Client: The target is RNA polymerase subunit sigma-24 from Flavobacteriaceae, or possibly one domain of it: MNENNIVERIKQNDTAIIKKIYVENKLAFFKLANRYAIPNEVALDIYQDSIVALVENARKNSIDNLKSSISTYFIGIGKFMIFNYLKTKKSVNLSELEEIETIEDFTTNNDLLNERELLLKNAYEKLGEQCQKILNLFYFENKKLEEIQVILKYENKDVLKSQKSRCISHLKKSLNPKK

The starting minibinder is: DKAFEILWKIEYDELKEEGRDDLAEQLKQFVSMYLFVARALRNGTAPSVEDAREFKSELRVKIFKFLEKIEQ

In silico complex, binder last:
């Protein structure tokens, strides 16, 4: 009656429970796929691959301590596969703009990626408290300038706008030290 | 991760202001995938933790490279 019992039935290839999960979640999955404009034929293929992945993950003991319902986990697999499909489609589109980097470039560039991450972290930390507050409120918390003016108690909205622009310029300059 | 989010939002706003909506939408789609994969890892709902970590890393690199290209 609990989720662990359902997982054990999946491991035993209990077709009744697998079919039940498949049928119950089909509508929710196709709503999700339609939101991302995936053709129904492709969505069906992805959904069928998702149920296979669920069974495989159960057999690998990857979901023995699942904290969500099995249906929530299953829909998550489907969403992951939708996004992986969209990544592949957009990778083809990006080849029209520039050379596509290979998987070898990823593995050989781990040190370069770490360098860029450190540059961004350091640049943000060097902005100072005022800039961090302005940019966090505006870009991370999605507040409008009028709201930020009230929160930070700026008398003049134009001063706030100018300070935000200076903060952005400073951040970008720190990310591009060559100039 | 806060600095990364602030960076791509700054670039998104600039693309929209310059009328480059196609590039802004591409950036938004890459970021949407990145954030979903990051959330799945944080919440323990990724189908494969190893594959999700690799996918997240690939997306982050692609976003950085995308941002560098549009600055040129």
């Amino acid at each position: 009656m609990n989720e662990n019992n359902i997982v054990e039935r999946i491991k035993q290839n209990d077709t009744a429970i697998i079919k039940k999960i498949y049928v119950e979640n089909k509508l929710a999955f196709f709503k999700l796929a339609n939101r991302y404009a995936i053709p129904n034929e492709v969505a069906l293929d992805i959904y069928q691959d998702s149920i296979v992945a669920l069974v495989e993950n159960a057999r690998k003991n990857s979901i023995d301590n699942l904290k969500s319902s099995i249906s929530t986990y299953f829909i998550g697999i489907g969403k992951f596969m939708i996004f992986n499909y969209l990544k592949t489609k957009k990778s083809v589109n990006l080849s029209e703009l520039e050379e596509i980097e290979t998987i070898e470039d990823f593995t050989t560039n781990n040190d370069l990626l770490n360098e860029r991450e450190l540059l961004l972290k350091n640049a943000y930390e060097k902005l100072g408290e005022q800039c961090q507050k302005i940019l966090n409120l505006f870009y991370f918390e999605n507040k409008k300038l009028e709201e930020i003016q009230v929160i930070l108690k700026y008398e003049n909205k134009d001063v706030l706008k100018s300070q935000k622009s200076r903060c952005i310029s400073h951040l970008k300059k720190s990310l591009n030290p060559k100039k | 991760d806060k600095a990364f989010e602030i960076l791509w939002k700054i670039e998104y706003d600039e693309l929209k202001e310059e009328g480059r909506d196609d590039l802004a939408e591409q950036l938004k789609q890459f970021v949407s995938m990145y954030l979903f994969v990051a959330r799945a890892l944080r919440n323990g709902t990724a189908p494969s933790v190893e594959d999700a970590r690799e996918f997240k890393s690939e997306l982050r690199v692609k976003i950085f490279k995308f941002l560098e290209k549009i600055e040129q």

Consultant: Every structure and outcome here comes from computation, and none from a binding measurement.

Client: Will the target be bound less tightly after the binder edit V61->S?

Consultant: No, about equally tightly, by prediction. V61, in the binder's third helix, rests against target L113, and the smaller, polar serine keeps that contact. Valine's greasy side chain seems to contribute little here. The starting design remains the baseline.

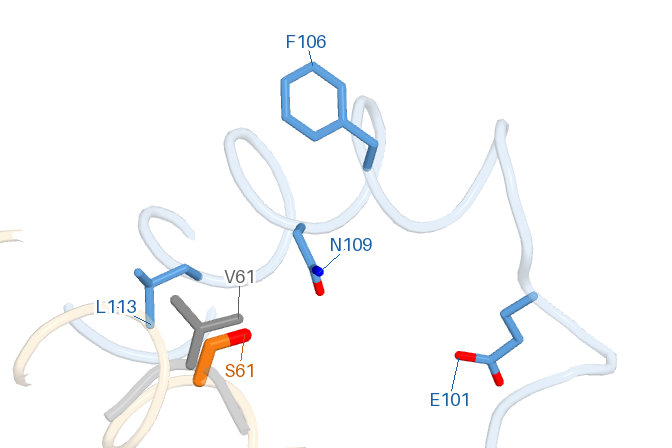
V61->S near target N109 and L113, with the old side chain in gray, the new one in orange and target residues in blue. Dashes in these pictures mark polar contacts in a single prediction; the description keeps to bonds found in a majority of the models.

Client: Could you estimate whether I6->Y strengthens, weakens or preserves binding?

Consultant: Weakens it greatly, by this estimate. I6, in the binder's first helix, nestles among target Y124, L135 and Y139. With tyrosine, the binder cannot be placed reliably, so its new contacts are unknown. The ring is probably too large for this hydrophobic pocket. The baseline keeps I6.

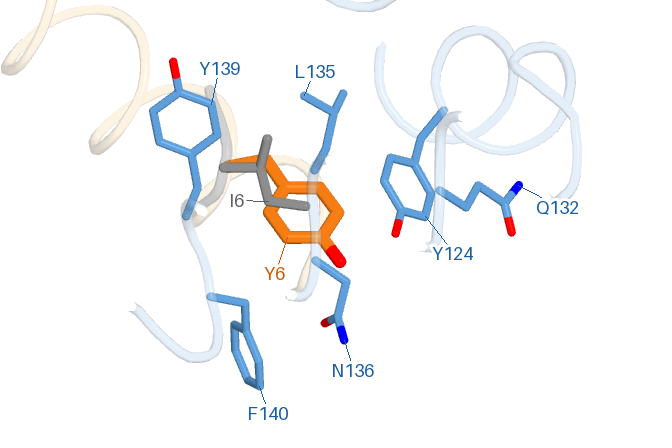
I6->Y laid onto the earlier design's pose, among target Y124, L135 and Y139.

Client: Is S32->L harmful or helpful?

Consultant: Neither, the prediction suggests. S32, in the binder's second helix, only grazes target F83, and leucine finds no lasting partner. A few contacts disappear elsewhere, including the hydrogen bond from the backbone of binder P47 to target N57. The extra hydrophobic surface appears to go unused, and the edit is dropped.

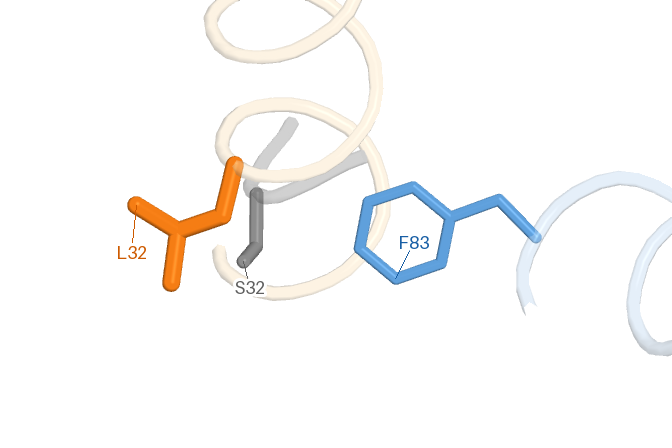
S32->L beside target F83.

Client: Is the interaction likely to be reinforced by I6->D?

Consultant: No, it is predicted to be severely undermined. Isoleucine's fit against target Y124, L135 and Y139 gives way to an uncertain binding arrangement. Aspartate is small, so bulk is an unlikely cause. More plausibly, its charge gives up water without finding a partner in the pocket. The baseline stands.

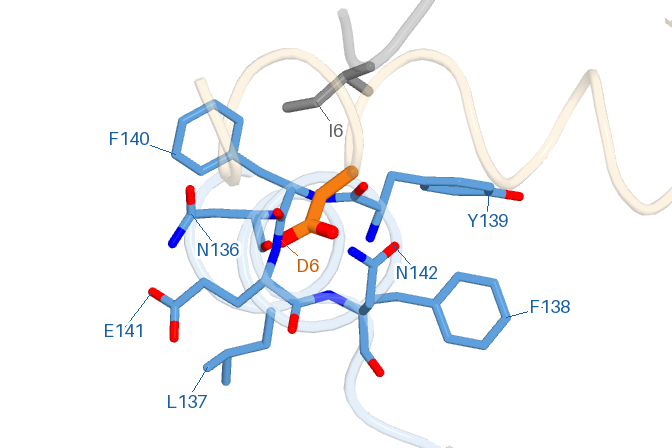
I6->D laid onto the earlier design's pose, near target N136, Y139 and F140.

Client: Will the target be held less tightly after A3->R?

Consultant: Yes, less tightly, as modelled. A3, in the binder's first helix, lies against target L120 and Y124, while the arginine candidate has no dependable placement. A long, charged side chain may suit that nonpolar surface poorly, especially with target K121 nearby. We leave this edit behind.

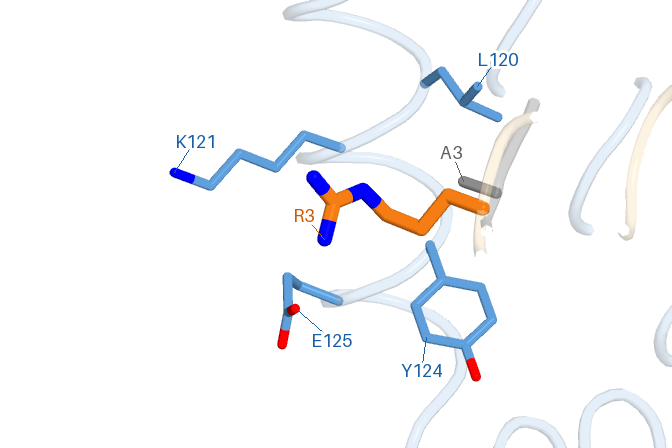
A3->R near target L120, K121 and Y124.

Client: What is your best estimate for K9->V: stronger, weaker or unchanged binding?

Consultant: Much weaker, by this estimate. K9, also in the first helix, leans on target Y139 and hydrogen-bonds to both its backbone and target N142. With valine, the modelled complex becomes unreliable. Valine has neither lysine's reach nor its amino group, which probably explains the loss. K9 stays.

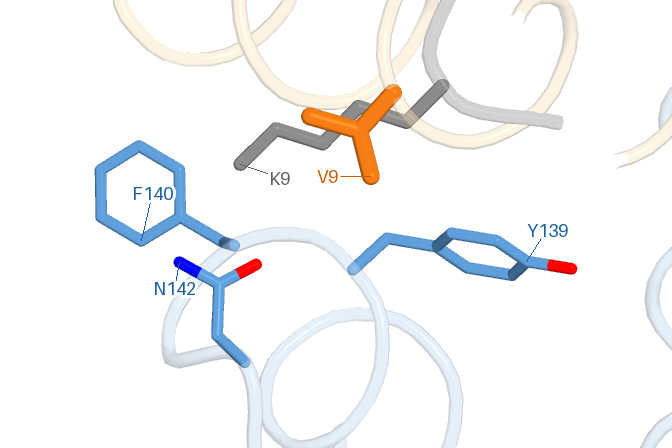
K9->V laid onto the earlier design's pose, beside target Y139, F140 and N142.

Client: Does F4->R harm or help?

Consultant: It harms, according to the prediction. F4, in the binder's first helix, covers target L120, and the arginine candidate settles into no trustworthy position. Although target E117 is nearby, a flexible, charged side chain seems a poor substitute for a ring against leucine. The baseline is unchanged.

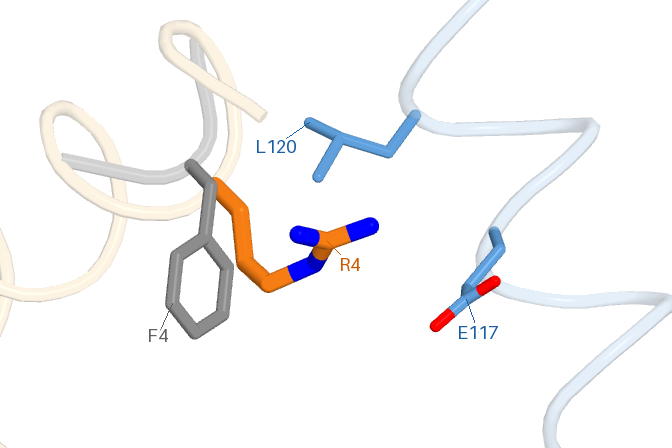
F4->R near target E117 and L120.

Client: Is E71->N likely to reinforce the interaction?

Consultant: Yes, the prediction has it reinforced. E71, at the end of the binder's third helix, forms a salt bridge with target K172, and neutral asparagine makes a hydrogen bond there instead. Binder P47 also loses its backbone hydrogen bond to target N57. These changes do not explain the gain, though they suggest this salt bridge is dispensable. The candidate becomes the baseline.

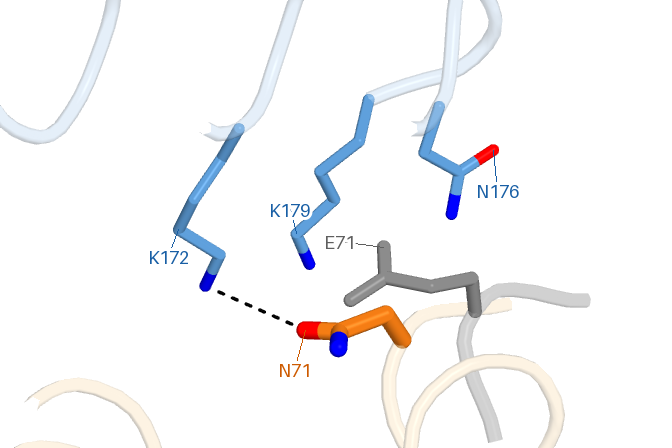
E71->N near target K172, N176 and K179.

Client: Will binding be less tight after I6->V and F55->M together?

Consultant: No, it is expected to be about equally tight. Binder V6 still meets target Y124, L135 and Y139 but loses F140, which I6 reaches in the current baseline. In the third helix, M55 keeps the phenylalanine's contacts with target F80, F83 and N84 but loses K87. Elsewhere, binder M33 gains target Y36 and binder A40 gains target F80.

Both replacements are hydrophobic, which may preserve enough of the fit, but their separate effects are unknown. Neither is carried forward.

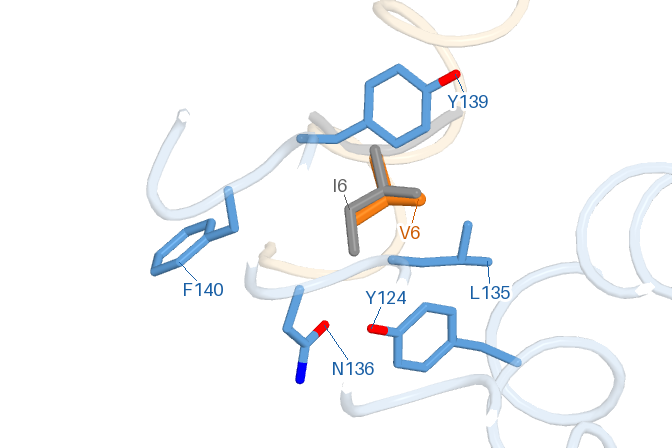
I6->V among target Y124, L135, Y139 and F140.

Client: Would you estimate that F55->H strengthens, weakens or preserves binding?

Consultant: Preserves it, by this estimate. Histidine at this binder position keeps target F80 and F83 but lets go of N84 and K87. The binder shifts, with its M33 reaching target Y36 and its F36 leaving target F80. As with methionine, contact with the target's aromatic rings survives, which may be what matters. The baseline retains F55.

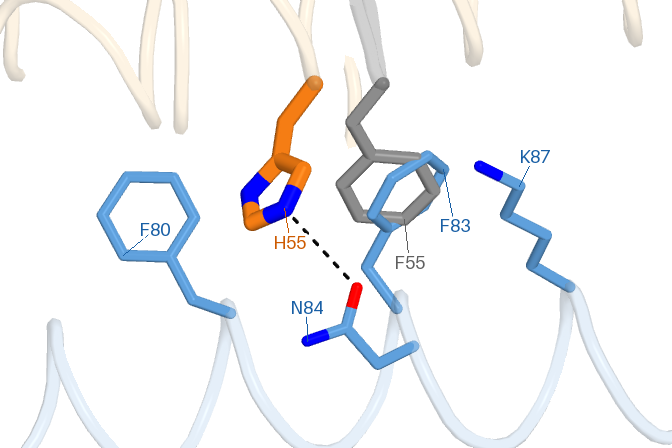
F55->H near target F80, F83, N84 and K87.

Client: Is V61->L a harmful edit or a helpful one?

Consultant: Helpful, by prediction. Where binder V61 touches only target L113, leucine also reaches L112 and R116, and binder K65 comes to rest against R116 too. Serine made little difference here, so the benefit plausibly comes from a longer hydrophobic side chain covering surface that both short ones miss. L61 joins N71 in the baseline.

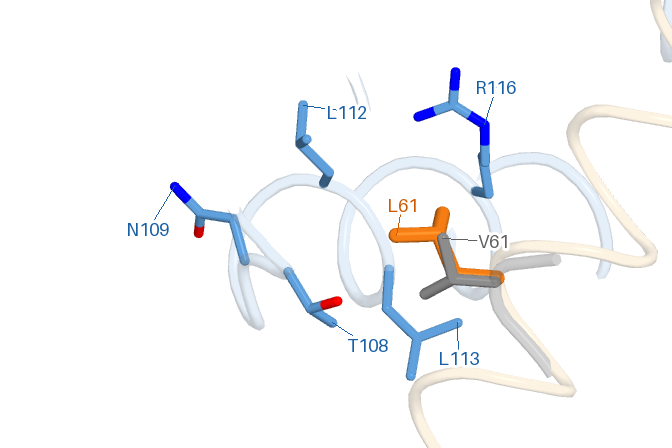
V61->L beside target L112, L113 and R116.

Client: Are A3->I and L7->Y together likely to reinforce the interaction?

Consultant: Yes, likely reinforced, as modelled. Both sit in the binder's first helix. I3 keeps alanine's contacts with target L120 and Y124 and adds K121, while Y7 meets target L120 and L175 just as leucine does. Binder I10 also gains target L135.

The larger side chains may fill this surface better, and isoleucine adds bulk without the charge that arginine brought. Neither edit can be credited alone, and both enter the baseline.

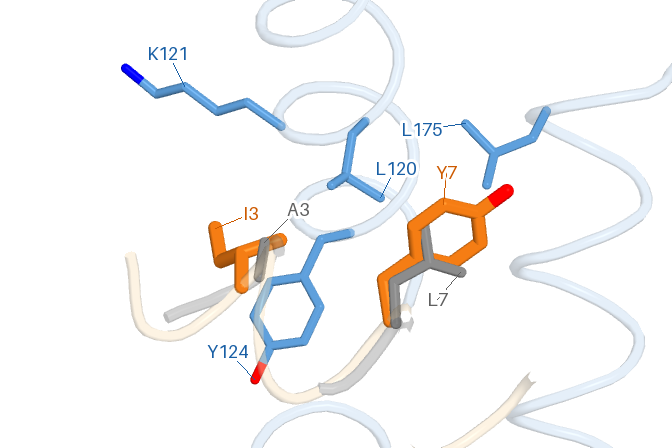
A3->I and L7->Y against target L120, K121, Y124 and L175.

Client: Will the target be bound less tightly with K2->M?

Consultant: No, about as tightly, in the prediction. K2, at the start of the binder's first helix, lies against target F140. Methionine does the same and adds target Y124, to no clear benefit. The positive charge appears unnecessary, but the baseline keeps K2.

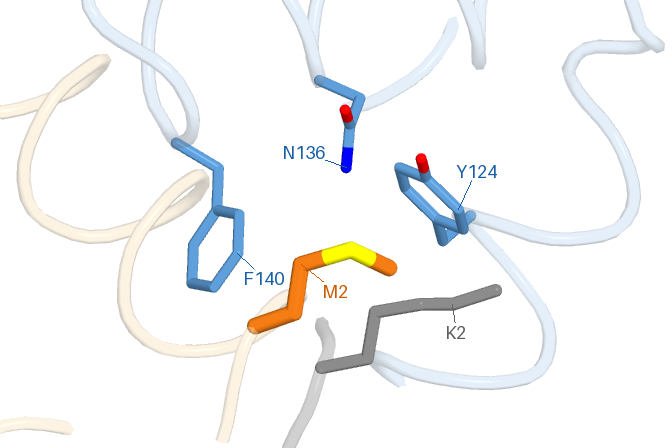
K2->M near target Y124, N136 and F140.

Client: And your best estimate for K2->R: does it strengthen, weaken or preserve binding?

Consultant: Preserves it, by this estimate. Arginine retains lysine's contact with target F140 and hydrogen-bonds to target Y124 and N136, while binder K65 loses target R116. Lysine, methionine and arginine all offer F140 a long chain, and the tip seems to matter little. This edit is not kept.

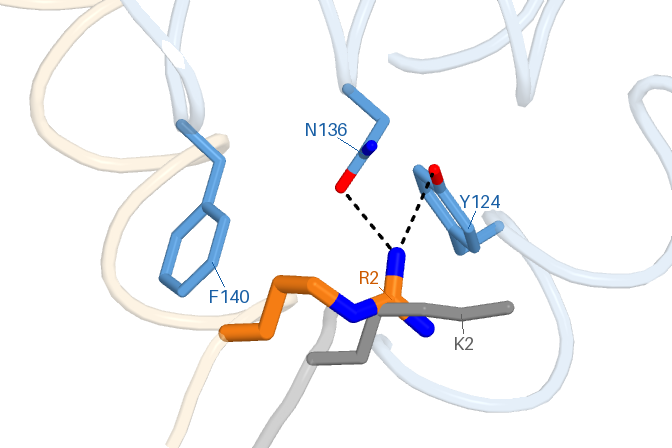
R2, from the edit K2->R, beside target Y124, N136 and F140.

Client: Is L61->R harmful or helpful?

Consultant: Harmful, the prediction says. In the current baseline, binder L61 touches target N109, L112, L113 and R116, whereas arginine keeps only L113. The binder shifts, its R60 losing target L113 and its K65 losing target R116. Length alone seems insufficient, and a positive charge may be unwelcome so near R116. L61 stays.

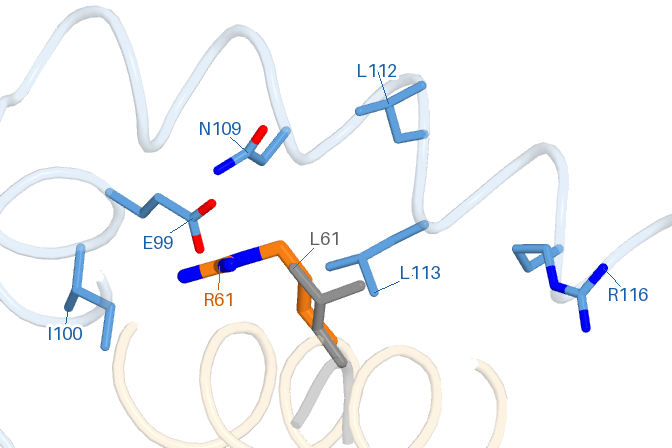
L61->R near target N109, L112, L113 and R116.

Client: Is the interaction likely to be reinforced by combining I10->Y with F64->R?

Consultant: No, it is predicted to be badly undermined. I10, in the binder's first helix, fits against target L135, Y139 and I168. F64, in the third, spans target L113, R116, E117 and L120. With both replaced, no credible arrangement emerges. Tyrosine may crowd its site and arginine may spoil a hydrophobic contact, but either or both could be responsible. The baseline takes neither.

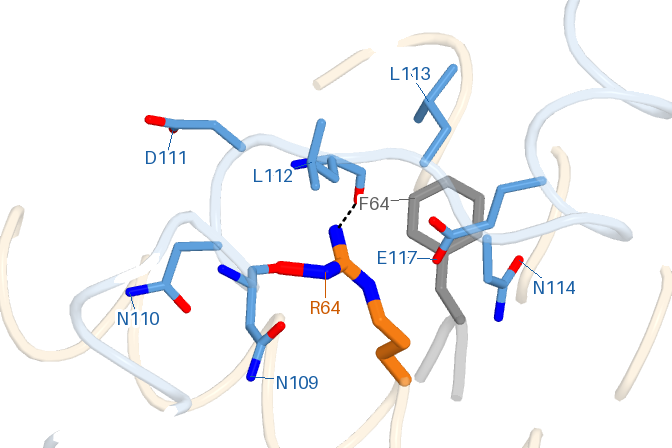
F64->R near target L112, L113 and E117.

Client: Will the target be gripped less tightly after I6->L?

Consultant: Yes, less tightly, as computed. Leucine keeps isoleucine's contacts with target Y124, L135, Y139 and F140 but misses N136. Binder E14 lies less closely against target K172, while binder D13 gains target Y139 and binder D51 gains target F80.

The two side chains are the same size, so shape is the likely issue. Isoleucine branches next to the backbone, as does valine, which was tolerated alongside F55->M. I6 remains.

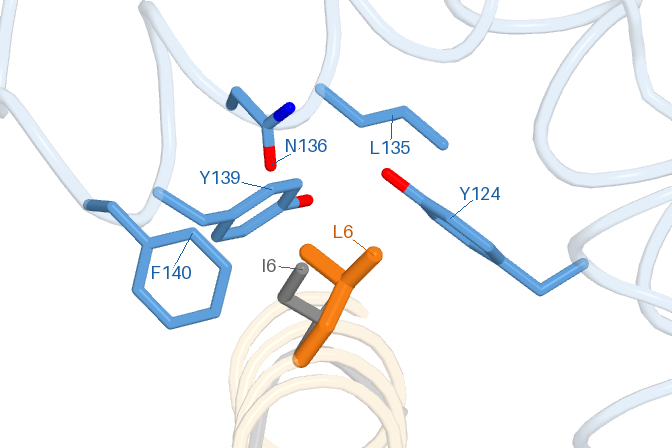
I6->L among target Y124, L135, N136, Y139 and F140.

Client: Could you estimate whether R60->K strengthens, weakens or preserves binding?

Consultant: Strengthens it, by this estimate. At this position in the binder's third helix, both residues lie along target L113 and E117 and form a salt bridge with E117. Binder F55 picks up contact with target F80, but the nearly unchanged contacts offer no clear reason for the gain. K60 goes into the baseline.

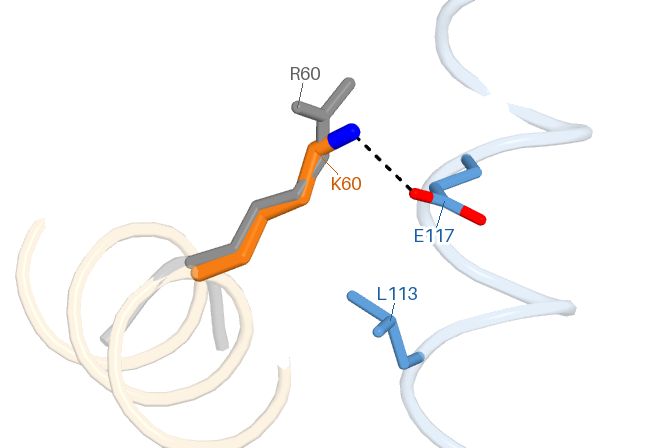
R60->K beside target L113 and E117.

Client: Which design comes out best overall?

Consultant: This latest baseline, which carries A3->I, L7->Y, R60->K, V61->L and E71->N. Its predicted binding is far better than the starting design's, and its interface is modelled with confidence. The sequence is: DKIFEIYWKIEYDELKEEGRDDLAEQLKQFVSMYLFVARALRNGTAPSVEDAREFKSELKLKIFKFLEKINQ

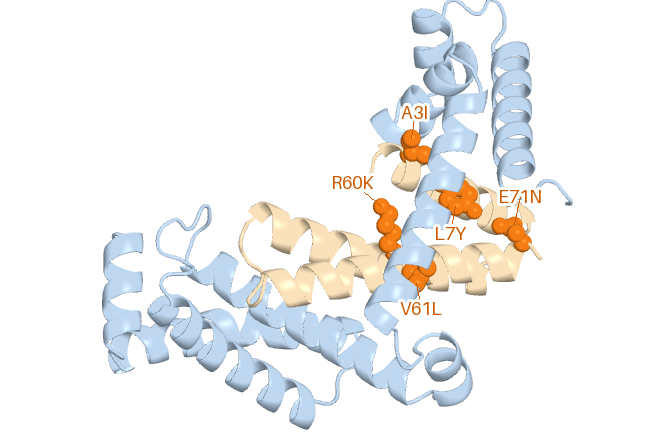
The whole final complex, with the target in pale blue, the binder in pale orange and side chains that differ from the start as orange spheres.

Client: What does this target want from a binder?

Consultant: The predictions favor a closely fitted, mostly hydrophobic first helix. Binder I6 is especially sensitive, suiting the pocket of target Y124, L135 and Y139 better than leucine and far better than tyrosine or aspartate. Binder I3, F4 and Y7 cover target L120, with I3 and Y7 supported only as a pair. Binder K9 supplies a long hydrogen-bond donor for target Y139 and N142.

In the binder's third helix, they favor leucine at 61 against target L112, L113 and R116, lysine at 60 opposite target E117, and asparagine over glutamate at 71. Binder I10 and F64 look worth keeping, though they were only changed together.

The target's aromatic patch at F80 and F83 is covered by binder residues including F36 and F55. Position 55 appears tolerant, as do 2 and 32, and the replacements there bring no predicted gain. The predictions argue against arginine at binder positions 3, 4 and 61, valine at 9, and extra bulk or a negative charge at 6.